# Fitting a minibinder to the sheet of a DUF1579 protein

An exposed β-sheet poses an awkward chemical problem: a binder must cover its greasy side chains while satisfying the polar groups scattered among them. Here the sheet belongs to a bacterial DUF1579 domain-containing protein, and a 66-residue minibinder meets it with an N-terminal loop and two helices.

Target sequence: MTTDFIGRPHDFDFLVGRWHIANRRLRERHVGCTEWIHFDATTQAFSHLGGLVSVDDNVFTDLGAGGLSFRTLDVAARRWNIYWVSSRDGKLSAPVSGGWNGDRGEFLGTDEDGGRTVRARFLWERLGPDRARWSQDFATIGQDGAPDGPWETNWVMDFSRLAG

Starting binder: MARNYSFETLMNFMRQLVESMDGSISKRQIEIILKAFLILMKENGKSEEQIEEAKKEFKERVKEKK

Predicted complex (target, then binder):
């Protein structure tokens, strides 16, 4: 974790409640694609253990699929770990880890894309009490394990709070 | 929750979560993760008996991983 992004209790409390999510996802990654697939989702988020745990349950409206975000704060490390569990098969994705700097959150890890390991970055923005944004970036990794390409954003979620 | 995950799905999640733990993970962090997982089970409507079973298995798997 960089010195600019620190995890603190209650960092995800802004997310508590119900949200509509306007999604866009890049059709193909790291090929210069400019085509985005758009779909809707809803989520309901909760905070537990005095702000040390954040959970939300995403449902992609037209797909019948979704997943669970499970976020825990490592207090000593001042670092959040964010896990994704697919509703399709219950598999846990490798976590991303990070924290917040003001209203911007940055979380780093690795993921798999087409059988290839990639660098993964989640970016969060708190945009007031009823708006937020999350995005996912991938970067390809060279044979020596170092990044060999720029970050490419491949998924954006625009959150709008729902009543109730 | 908007979705009710099955007991077996949640147990598989717990097993993978323990497997992903860094060997240097602190006792405090392990306890936070266990508490968070048990809350998840309660929110998914699991019985006290199921929750106790999960707690027991979590502790056993953490002990084995050491």
């Amino acid at each position: 974790m960089t010195t600019d992004f620190i995890g603190r209790p209650h960092d995800f409390d802004f997310l508590v409640g119900r949200w509509h999510i306007a999604n866009r996802r890049l059709r193909e990654r790291h090929v210069g694609c400019t085509e985005w697939i758009h779909f809707d989702a809803t989520t309901q988020a909760f905070s537990h253990l005095g702000g040390l745990v954040s959970v939300d349950d995403n449902v992609f409206t037209d797909l019948g699929a979704g997943g669970l975000s499970f976020r825990t704060l490592d207090v000593a490390a001042r670092r959040w770990n964010i896990y994704w569990v697919s509703s399709r098969d219950g598999k846990l994705s490798a976590p991303v880890s990070g924290g917040w700097n003001g209203d911007r959150g940055e979380f780093l890890g690795t993921d798999e894309d087409g059988g290839r390991t990639v660098r993964a970055r989640f970016l969060w923005e708190r945009l007031g009490p009823d708006r937020a944004r999350w995005s996912q970036d991938f970067a390809t990794i060279g044979q020596d394990g170092a990044p060999d390409g720029p970050w490419e954003t491949n998924w954006v979620m625009d959150f709008s709070r729902l009543a109730g | 929750m908007a979705r009710n995950y099955s007991f077996e799905t949640l147990m598989n999640f717990m097993r993978q979560l323990v497997e992903s733990m860094d060997g240097s993970i602190s006792k405090r962090q392990i306890e936070i993760i266990l508490k968070a997982f048990l809350i998840l089970m309660k929110e998914n409507g699991k019985s006290e008996e199921q929750i106790e079973e999960a707690k027991k298995e979590f502790k056993e798997r953490v002990k084995e991983k050491k």

Every structure and binding outcome here is a computed prediction, with no measurement behind it. Each mutant is built from and compared with the parent sequence, the best design so far, and its changes carry forward only if it does better.

## The helices and the middle of the sheet

The first mutant combines R3D, R28A and A36W. Binder Arg3 hydrogen-bonds to target Asp57 and Ser87, Arg28 touches target Val75, and Ala36 sits against target Val53 and Phe70. The result is a looser predicted binder than the parent sequence. It cannot be placed reliably, perhaps because tryptophan overfills the space alanine occupied.

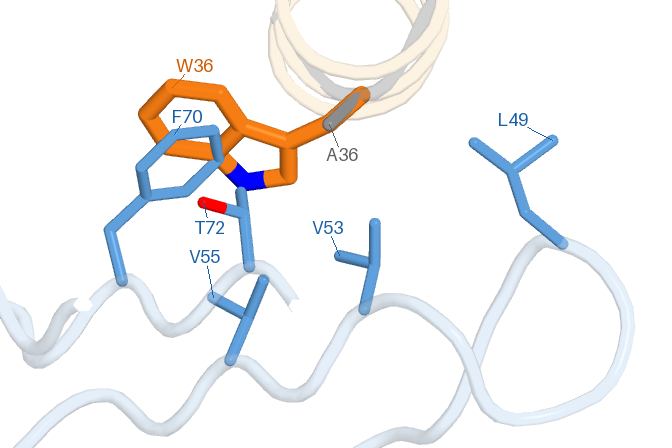
A36W overlaid on the parent's pose near target Val53 and Phe70, with the old side chain gray, the new one orange and target residues blue. Dashes in these pictures mark polar contacts in a single prediction; the text goes by what most predictions agree on, which may be fewer bonds.

Next come Q16I, K35Y and L40W. Binder Gln16 hydrogen-bonds to the target backbone at Gly90 and Leu92, while Lys35 and Leu40 touch target Leu49 and Leu68, respectively. Modelled binding underperforms the parent sequence. The pose is uncertain, but isoleucine cannot make glutamine's side-chain hydrogen bonds, and tryptophan may crowd the sheet.

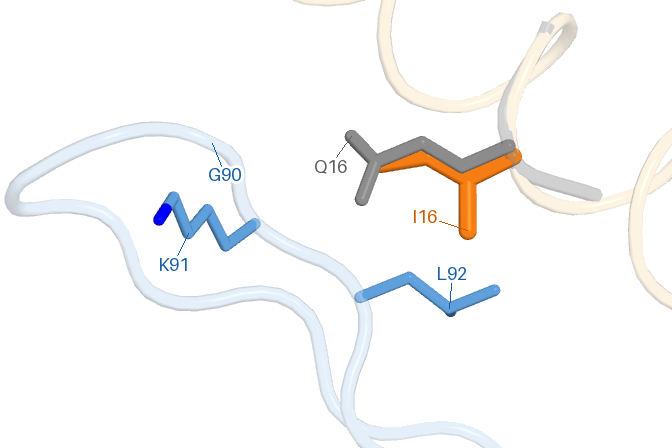
Q16I overlaid near target Gly90, Lys91 and Leu92.

E43Q alters a binder glutamate on helix 2 that only grazes target His48. Grafting it onto the parent sequence leaves the predicted grip about the same. The glutamine hydrogen-bonds to His48, apparently for little net gain, and is not kept.

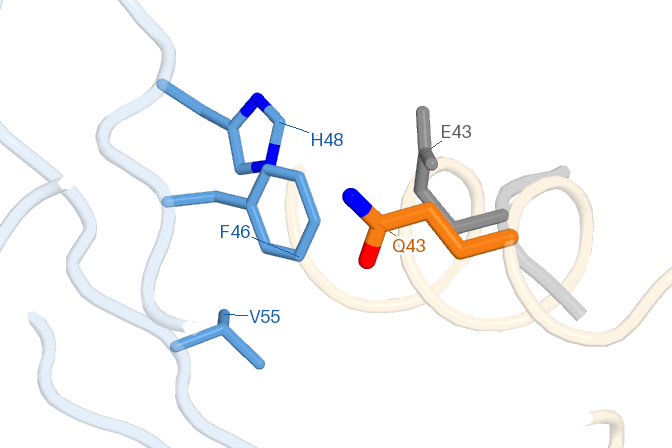
E43Q beside target Phe46, His48 and Val55.

R3G, L17Y and Q29W replace the loop arginine, a helix 1 leucine touching target Tyr83, and a helix 2 glutamine touching target Asp74. Computed affinity declines. No dependable pose emerges, so a floppier loop and oversized rings are only possible explanations.

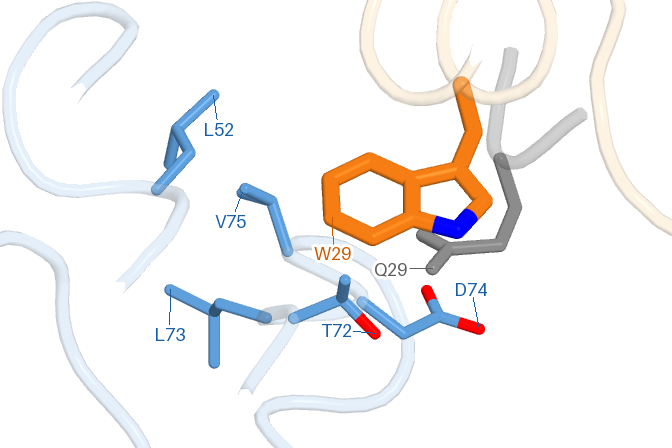
Q29W beside target Thr72, Leu73 and Asp74.

Another mutant pairs F13V with Q29Y. On helix 1, binder Phe13 covers target Phe70, Val85 and Leu92, while binder Gln29 meets target Asp74. Relative to the parent sequence, the pair is predicted to favor complex formation, and both changes are kept.

Binder Val13 retains only the target Val85 contact, but Tyr29 lies along target Thr72, Leu73 and Asp74 and hydrogen-bonds to Thr72 and Asn81. A ring with a polar tip plausibly suits this mixed patch, offsetting hydrogen bonds lost elsewhere to target Asp57 and Leu92, though either change could contribute.

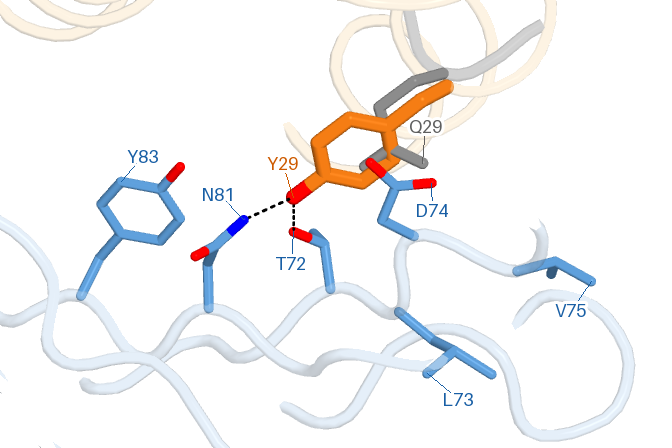
Q29Y beside target Thr72, Asp74 and Asn81.

Y29W, K35E and I39V alter that tyrosine, the lysine on target Leu49, and an isoleucine against target His48 and Leu49. The resulting binder is predicted to be far looser than the parent sequence. Its placement is unresolved, but losing the tyrosine hydroxyl is one plausible cost.

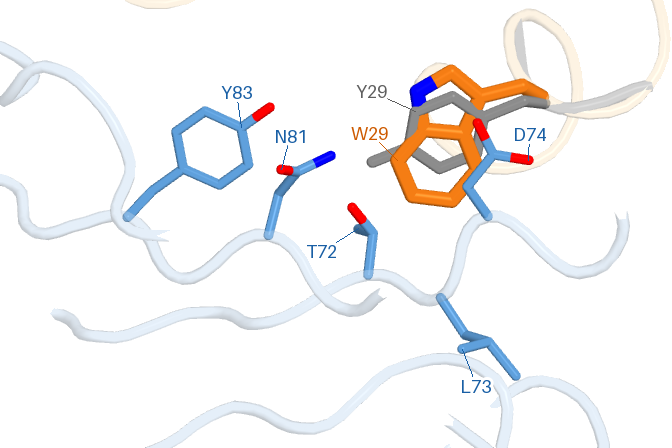
Y29W overlaid near target Thr72 and Asn81.

Y29I, A36M and E43R also run along helix 2, replacing the tyrosine, the alanine on target Val53, and a glutamate that now hydrogen-bonds to target His48. Predicted binding falls far short of the parent sequence. There is no trustworthy pose, though isoleucine lacks a polar tip and methionine may be too long for alanine's niche.

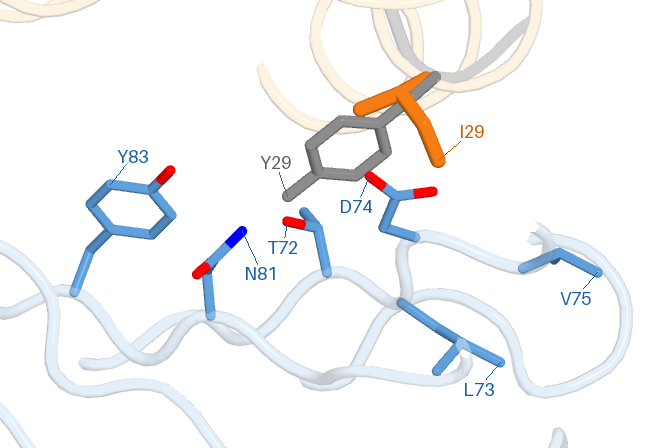
Y29I overlaid near target Thr72, Asp74 and Asn81.

## The N-terminal loop and the hydrophobic center

M1P, L17A and L40P come together. Binder Met1 brushes target Asp57, Leu17 touches target Phe70, Tyr83 and Leu92, and Leu40 rests on target Val55, Leu68 and Phe70. Grafting these changes onto the parent sequence greatly loosens its modelled grip. No clear pose results; proline probably disturbs helix 2, and alanine offers less hydrophobic surface.

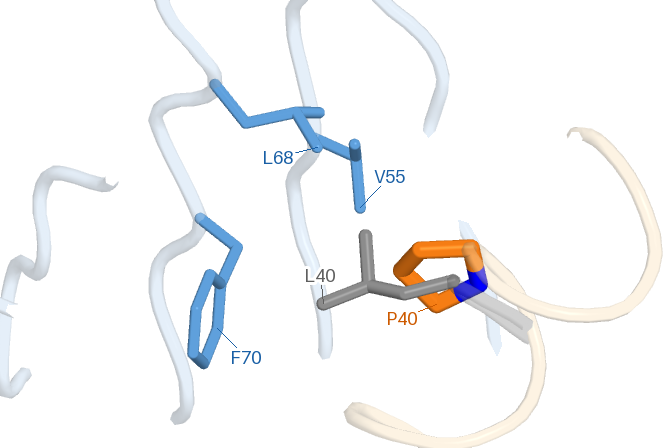
L40P overlaid near target Val55, Leu68 and Phe70.

M1N and L40Y revisit the methionine near target Asp57 and the leucine on that hydrophobic patch. Expected affinity declines steeply. The geometry is uncertain, but tyrosine may be too large and polar for this spot.

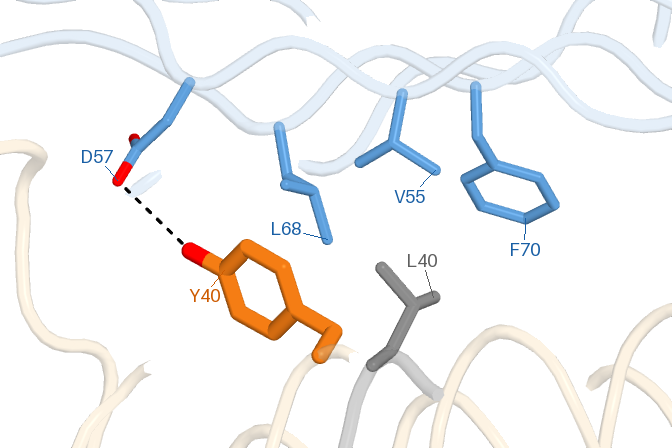
L40Y beside target Val55, Leu68 and Phe70.

M1Q, R3I and I33Q follow. Binder Met1 and Ile33 only skim target Asp57 and Thr72, respectively, while Arg3 forms a salt bridge with target Asp57 and hydrogen-bonds to the target backbone at Asn58. In the prediction, the trio strongly favors complex formation, and it joins the parent sequence.

Binder Gln1 hydrogen-bonds to target Thr42. Ile3 nestles against target Gly66 and Ser87, with its backbone bonded to Asp57. On helix 2, Gln33 hydrogen-bonds to target Thr72 and Tyr83. A better-seated loop and an amide matched to nearby hydroxyls could both help, but their shares cannot be separated.

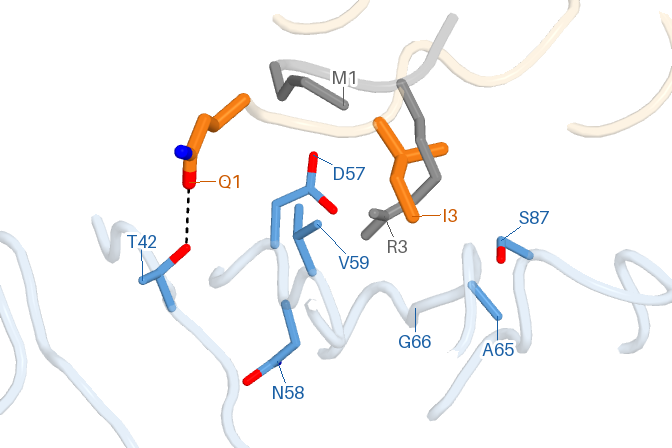
R3I and M1Q beside target Thr42, Asp57, Gly66 and Ser87.

A2L, V13Y and I39V change an alanine lightly touching target Asp57 and Val59, the valine on target Val85, and the isoleucine on target His48. This mutant is a much looser predicted binder than the parent sequence. With no reliable pose, crowding by tyrosine and reduced reach at position 39 remain guesses.

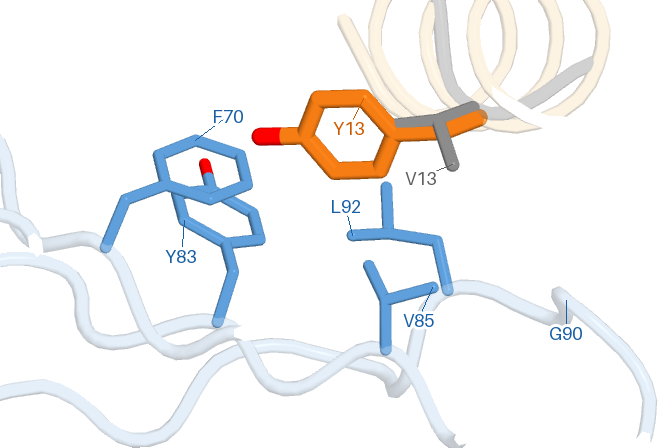
V13Y overlaid near target Phe70, Val85 and Leu92.

I3Y, L17M and Y29S replace the isoleucine by target Gly66 and Ser87, the leucine on target Tyr83 and Leu92, and the tyrosine bonded to target Thr72 and Asn81. Computed binding heavily underperforms the parent sequence. The new contacts are unresolved, although serine is probably too short to stand in for tyrosine.

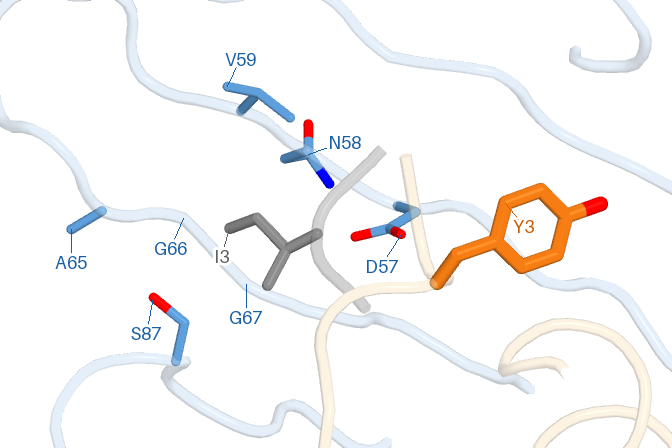
I3Y overlaid near target Asp57, Gly66 and Ser87.

## The two ends of helix 2

Y29H alone changes the binder tyrosine that spans target Thr72 to Asp74 and reaches Asn81. Grafting it onto the parent sequence sharply loosens the predicted grip. Histidine keeps the bond to target Thr72 and the contact with Asp74, but loses the Asn81 bond and the packing against Thr72 and Leu73. Binder Ile3 also loses its backbone bond to target Asp57. This isolated change suggests that tyrosine's reach and hydroxyl matter beyond simply having a polar ring.

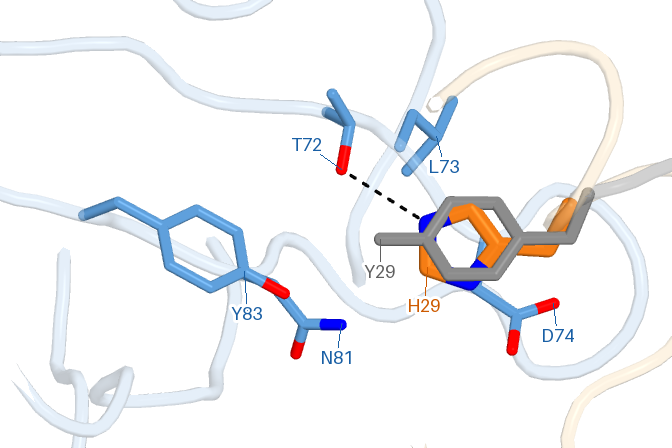
Y29H beside target Thr72, Asp74 and Asn81.

At the helix's other end, E43K replaces the glutamate hydrogen-bonded to target His48. Predicted affinity improves, and the change is kept. Lysine preserves that bond while lying against target Phe46 and His48. Since neutral glutamine made little difference in an earlier parent sequence, the benefit may come from lysine's longer hydrocarbon stem or its positive charge.

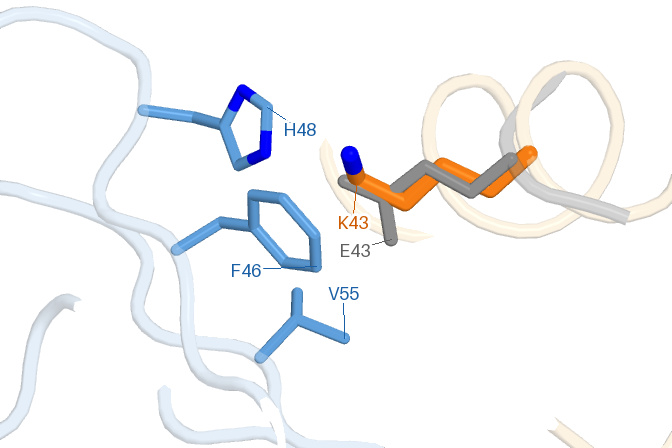
E43K beside target Phe46 and His48.

Y29Q and K46Y exchange the tyrosine at target Thr72 and Asn81 for the original glutamine, and alter a loop lysine with no lasting target contact. Relative to the parent sequence, they are predicted to strongly disfavor complex formation. No pose is dependable, but the histidine result makes tyrosine's loss the likelier cause.

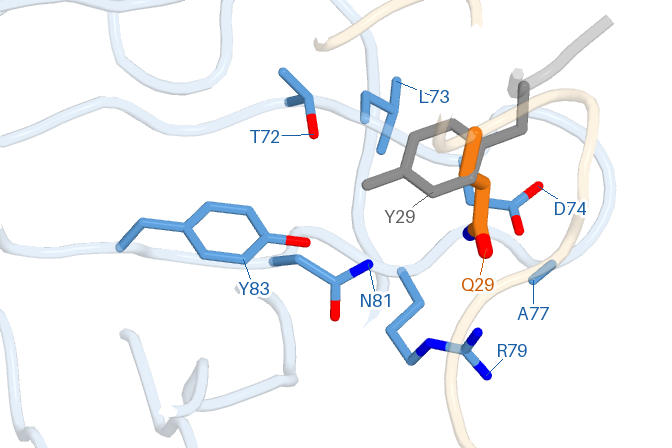
Y29Q overlaid near target Thr72, Asp74 and Asn81.

## The hydrophobic patches and their borders

S20Y, I39V and L40E affect a helix 1 serine just reaching target Tyr83, the isoleucine on target His48, and the leucine over target Val55, Leu68 and Phe70. The modelled binder is far looser than the parent sequence. Its position is unclear, though burying glutamate against hydrophobic side chains would probably be costly.

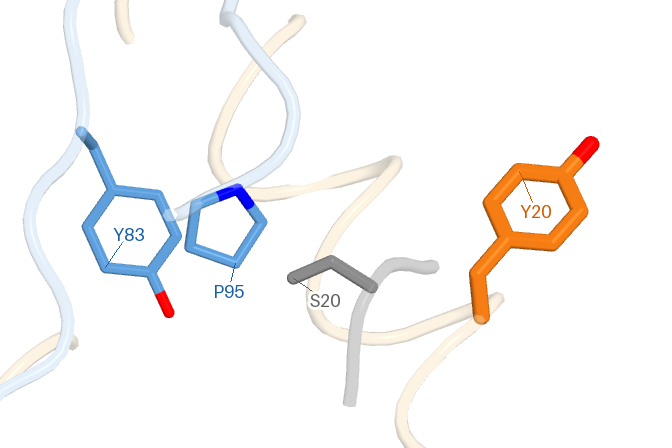
S20Y overlaid near target Tyr83 and Pro95.

The next mutant carries A2P, Y5R and Q33E. Binder Ala2 touches target Asp57, Tyr5 lies against target Leu68 and Ser87 and bonds to the Leu68 backbone, and Gln33 bonds to target Thr72 and Tyr83. Predicted binding trails the parent sequence by a wide margin. The complex is poorly defined; proline removes a backbone hydrogen-bond donor, and both new charges may resist burial.

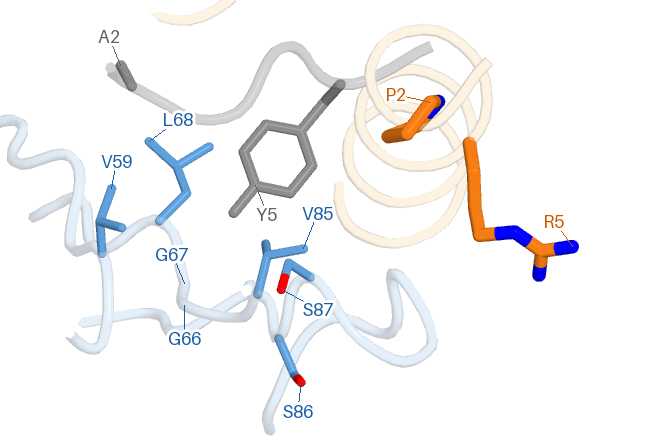
Y5R and A2P overlaid near target Val59, Leu68 and Ser87.

V13L and K35E change the binder residues resting on target Val85 and Leu49, respectively. Adding them to the parent sequence greatly weakens its computed grip. Both contacts persist, and the leucine also reaches target Leu92. Binder Tyr5 gains bonds to the target backbone at Val85 and Ser87, while binder Gln16 loses its bond to target Leu92. These contacts do not explain so large a drop, though the charge reversal may contribute.

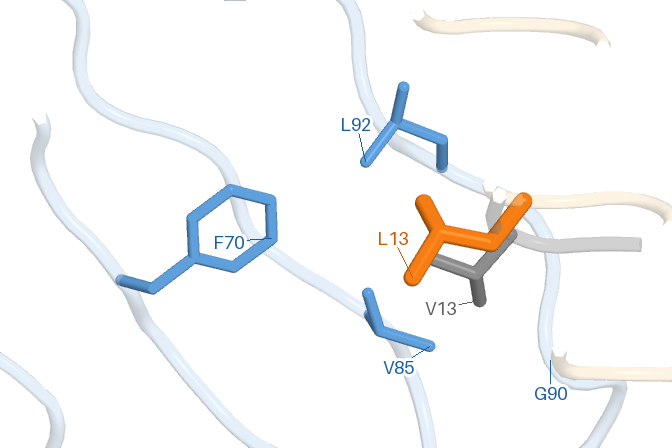
V13L beside target Val85 and Leu92.

A2F, G23P and L40I replace the alanine against target Asp57, a loop glycine with no stable target contact, and the leucine on target Val55, Leu68 and Phe70. Predicted affinity improves, and all three changes are kept.

Binder Phe2 spreads over target Phe46, Val55, Asp57 and Leu68, and its backbone bonds to Asp57. Binder Ile40 keeps leucine's partners, and Pro23 stays out of steady contact. Nearby, binder Ile3 gains target Gly67, and Tyr5 gains packing and a backbone bond at target Val85. Wider hydrophobic coverage is an attractive explanation, but no change is tested alone.

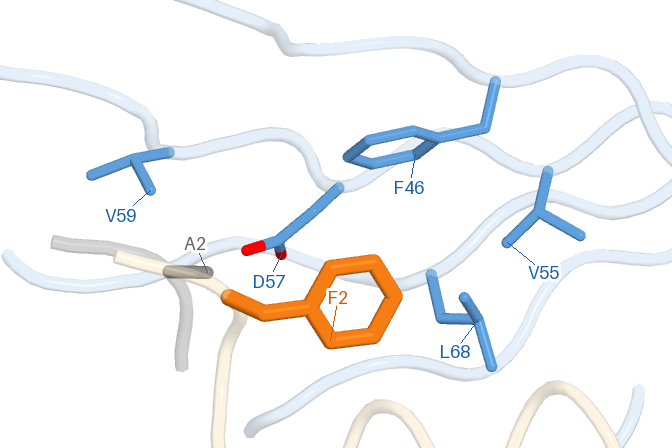
A2F beside target Phe46, Val55, Asp57 and Leu68.

## The whole interface

This last mutant is the best overall and is predicted to bind far better than the start. It carries M1Q, A2F, R3I, F13V, G23P, Q29Y, I33Q, L40I and E43K.

Final binder: QFINYSFETLMNVMRQLVESMDPSISKRYIEIQLKAFLIIMKKNGKSEEQIEEAKKEFKERVKEKK

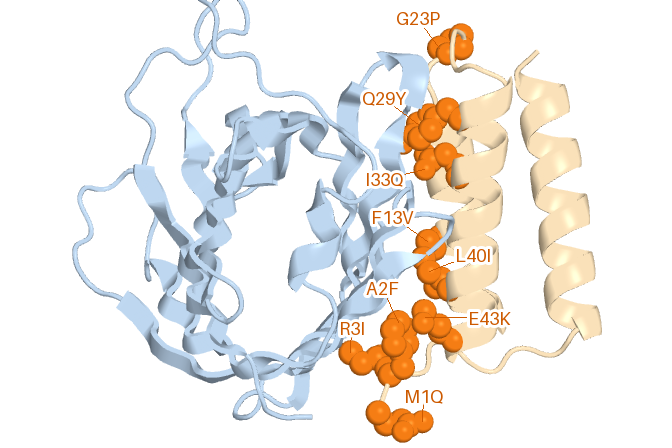
The final complex, with the target pale blue, the binder pale orange and side chains that differ from the start as orange spheres.

The predictions favor closely fitted hydrophobic side chains over the sheet's center. Binder Phe2 and Ile40 cover the patch around target Val55 and Leu68, Val13 and Leu17 meet target Val85 and Leu92, and little Ala36 fits against target Val53. In the binder's loop, Phe2, Ile3 and Tyr5 combine packing with hydrogen bonds involving the backbone.

Around that center, they favor side chains that reach polar partners. The clearest evidence supports binder Tyr29, bonded to target Thr72 and Asn81, and binder Lys43, against target Phe46 and His48. Binder Gln33 and Gln16 add neutral amides facing target Thr72 and Tyr83 and the target's Leu92 backbone, respectively.

The predictions argue against replacing binder Tyr29. More tentatively, because these changes always come with others, they disfavor larger residues at binder positions 13 and 36, valine at 39, glutamate at 33 or 35, and aromatic residues, glutamate or proline at 40.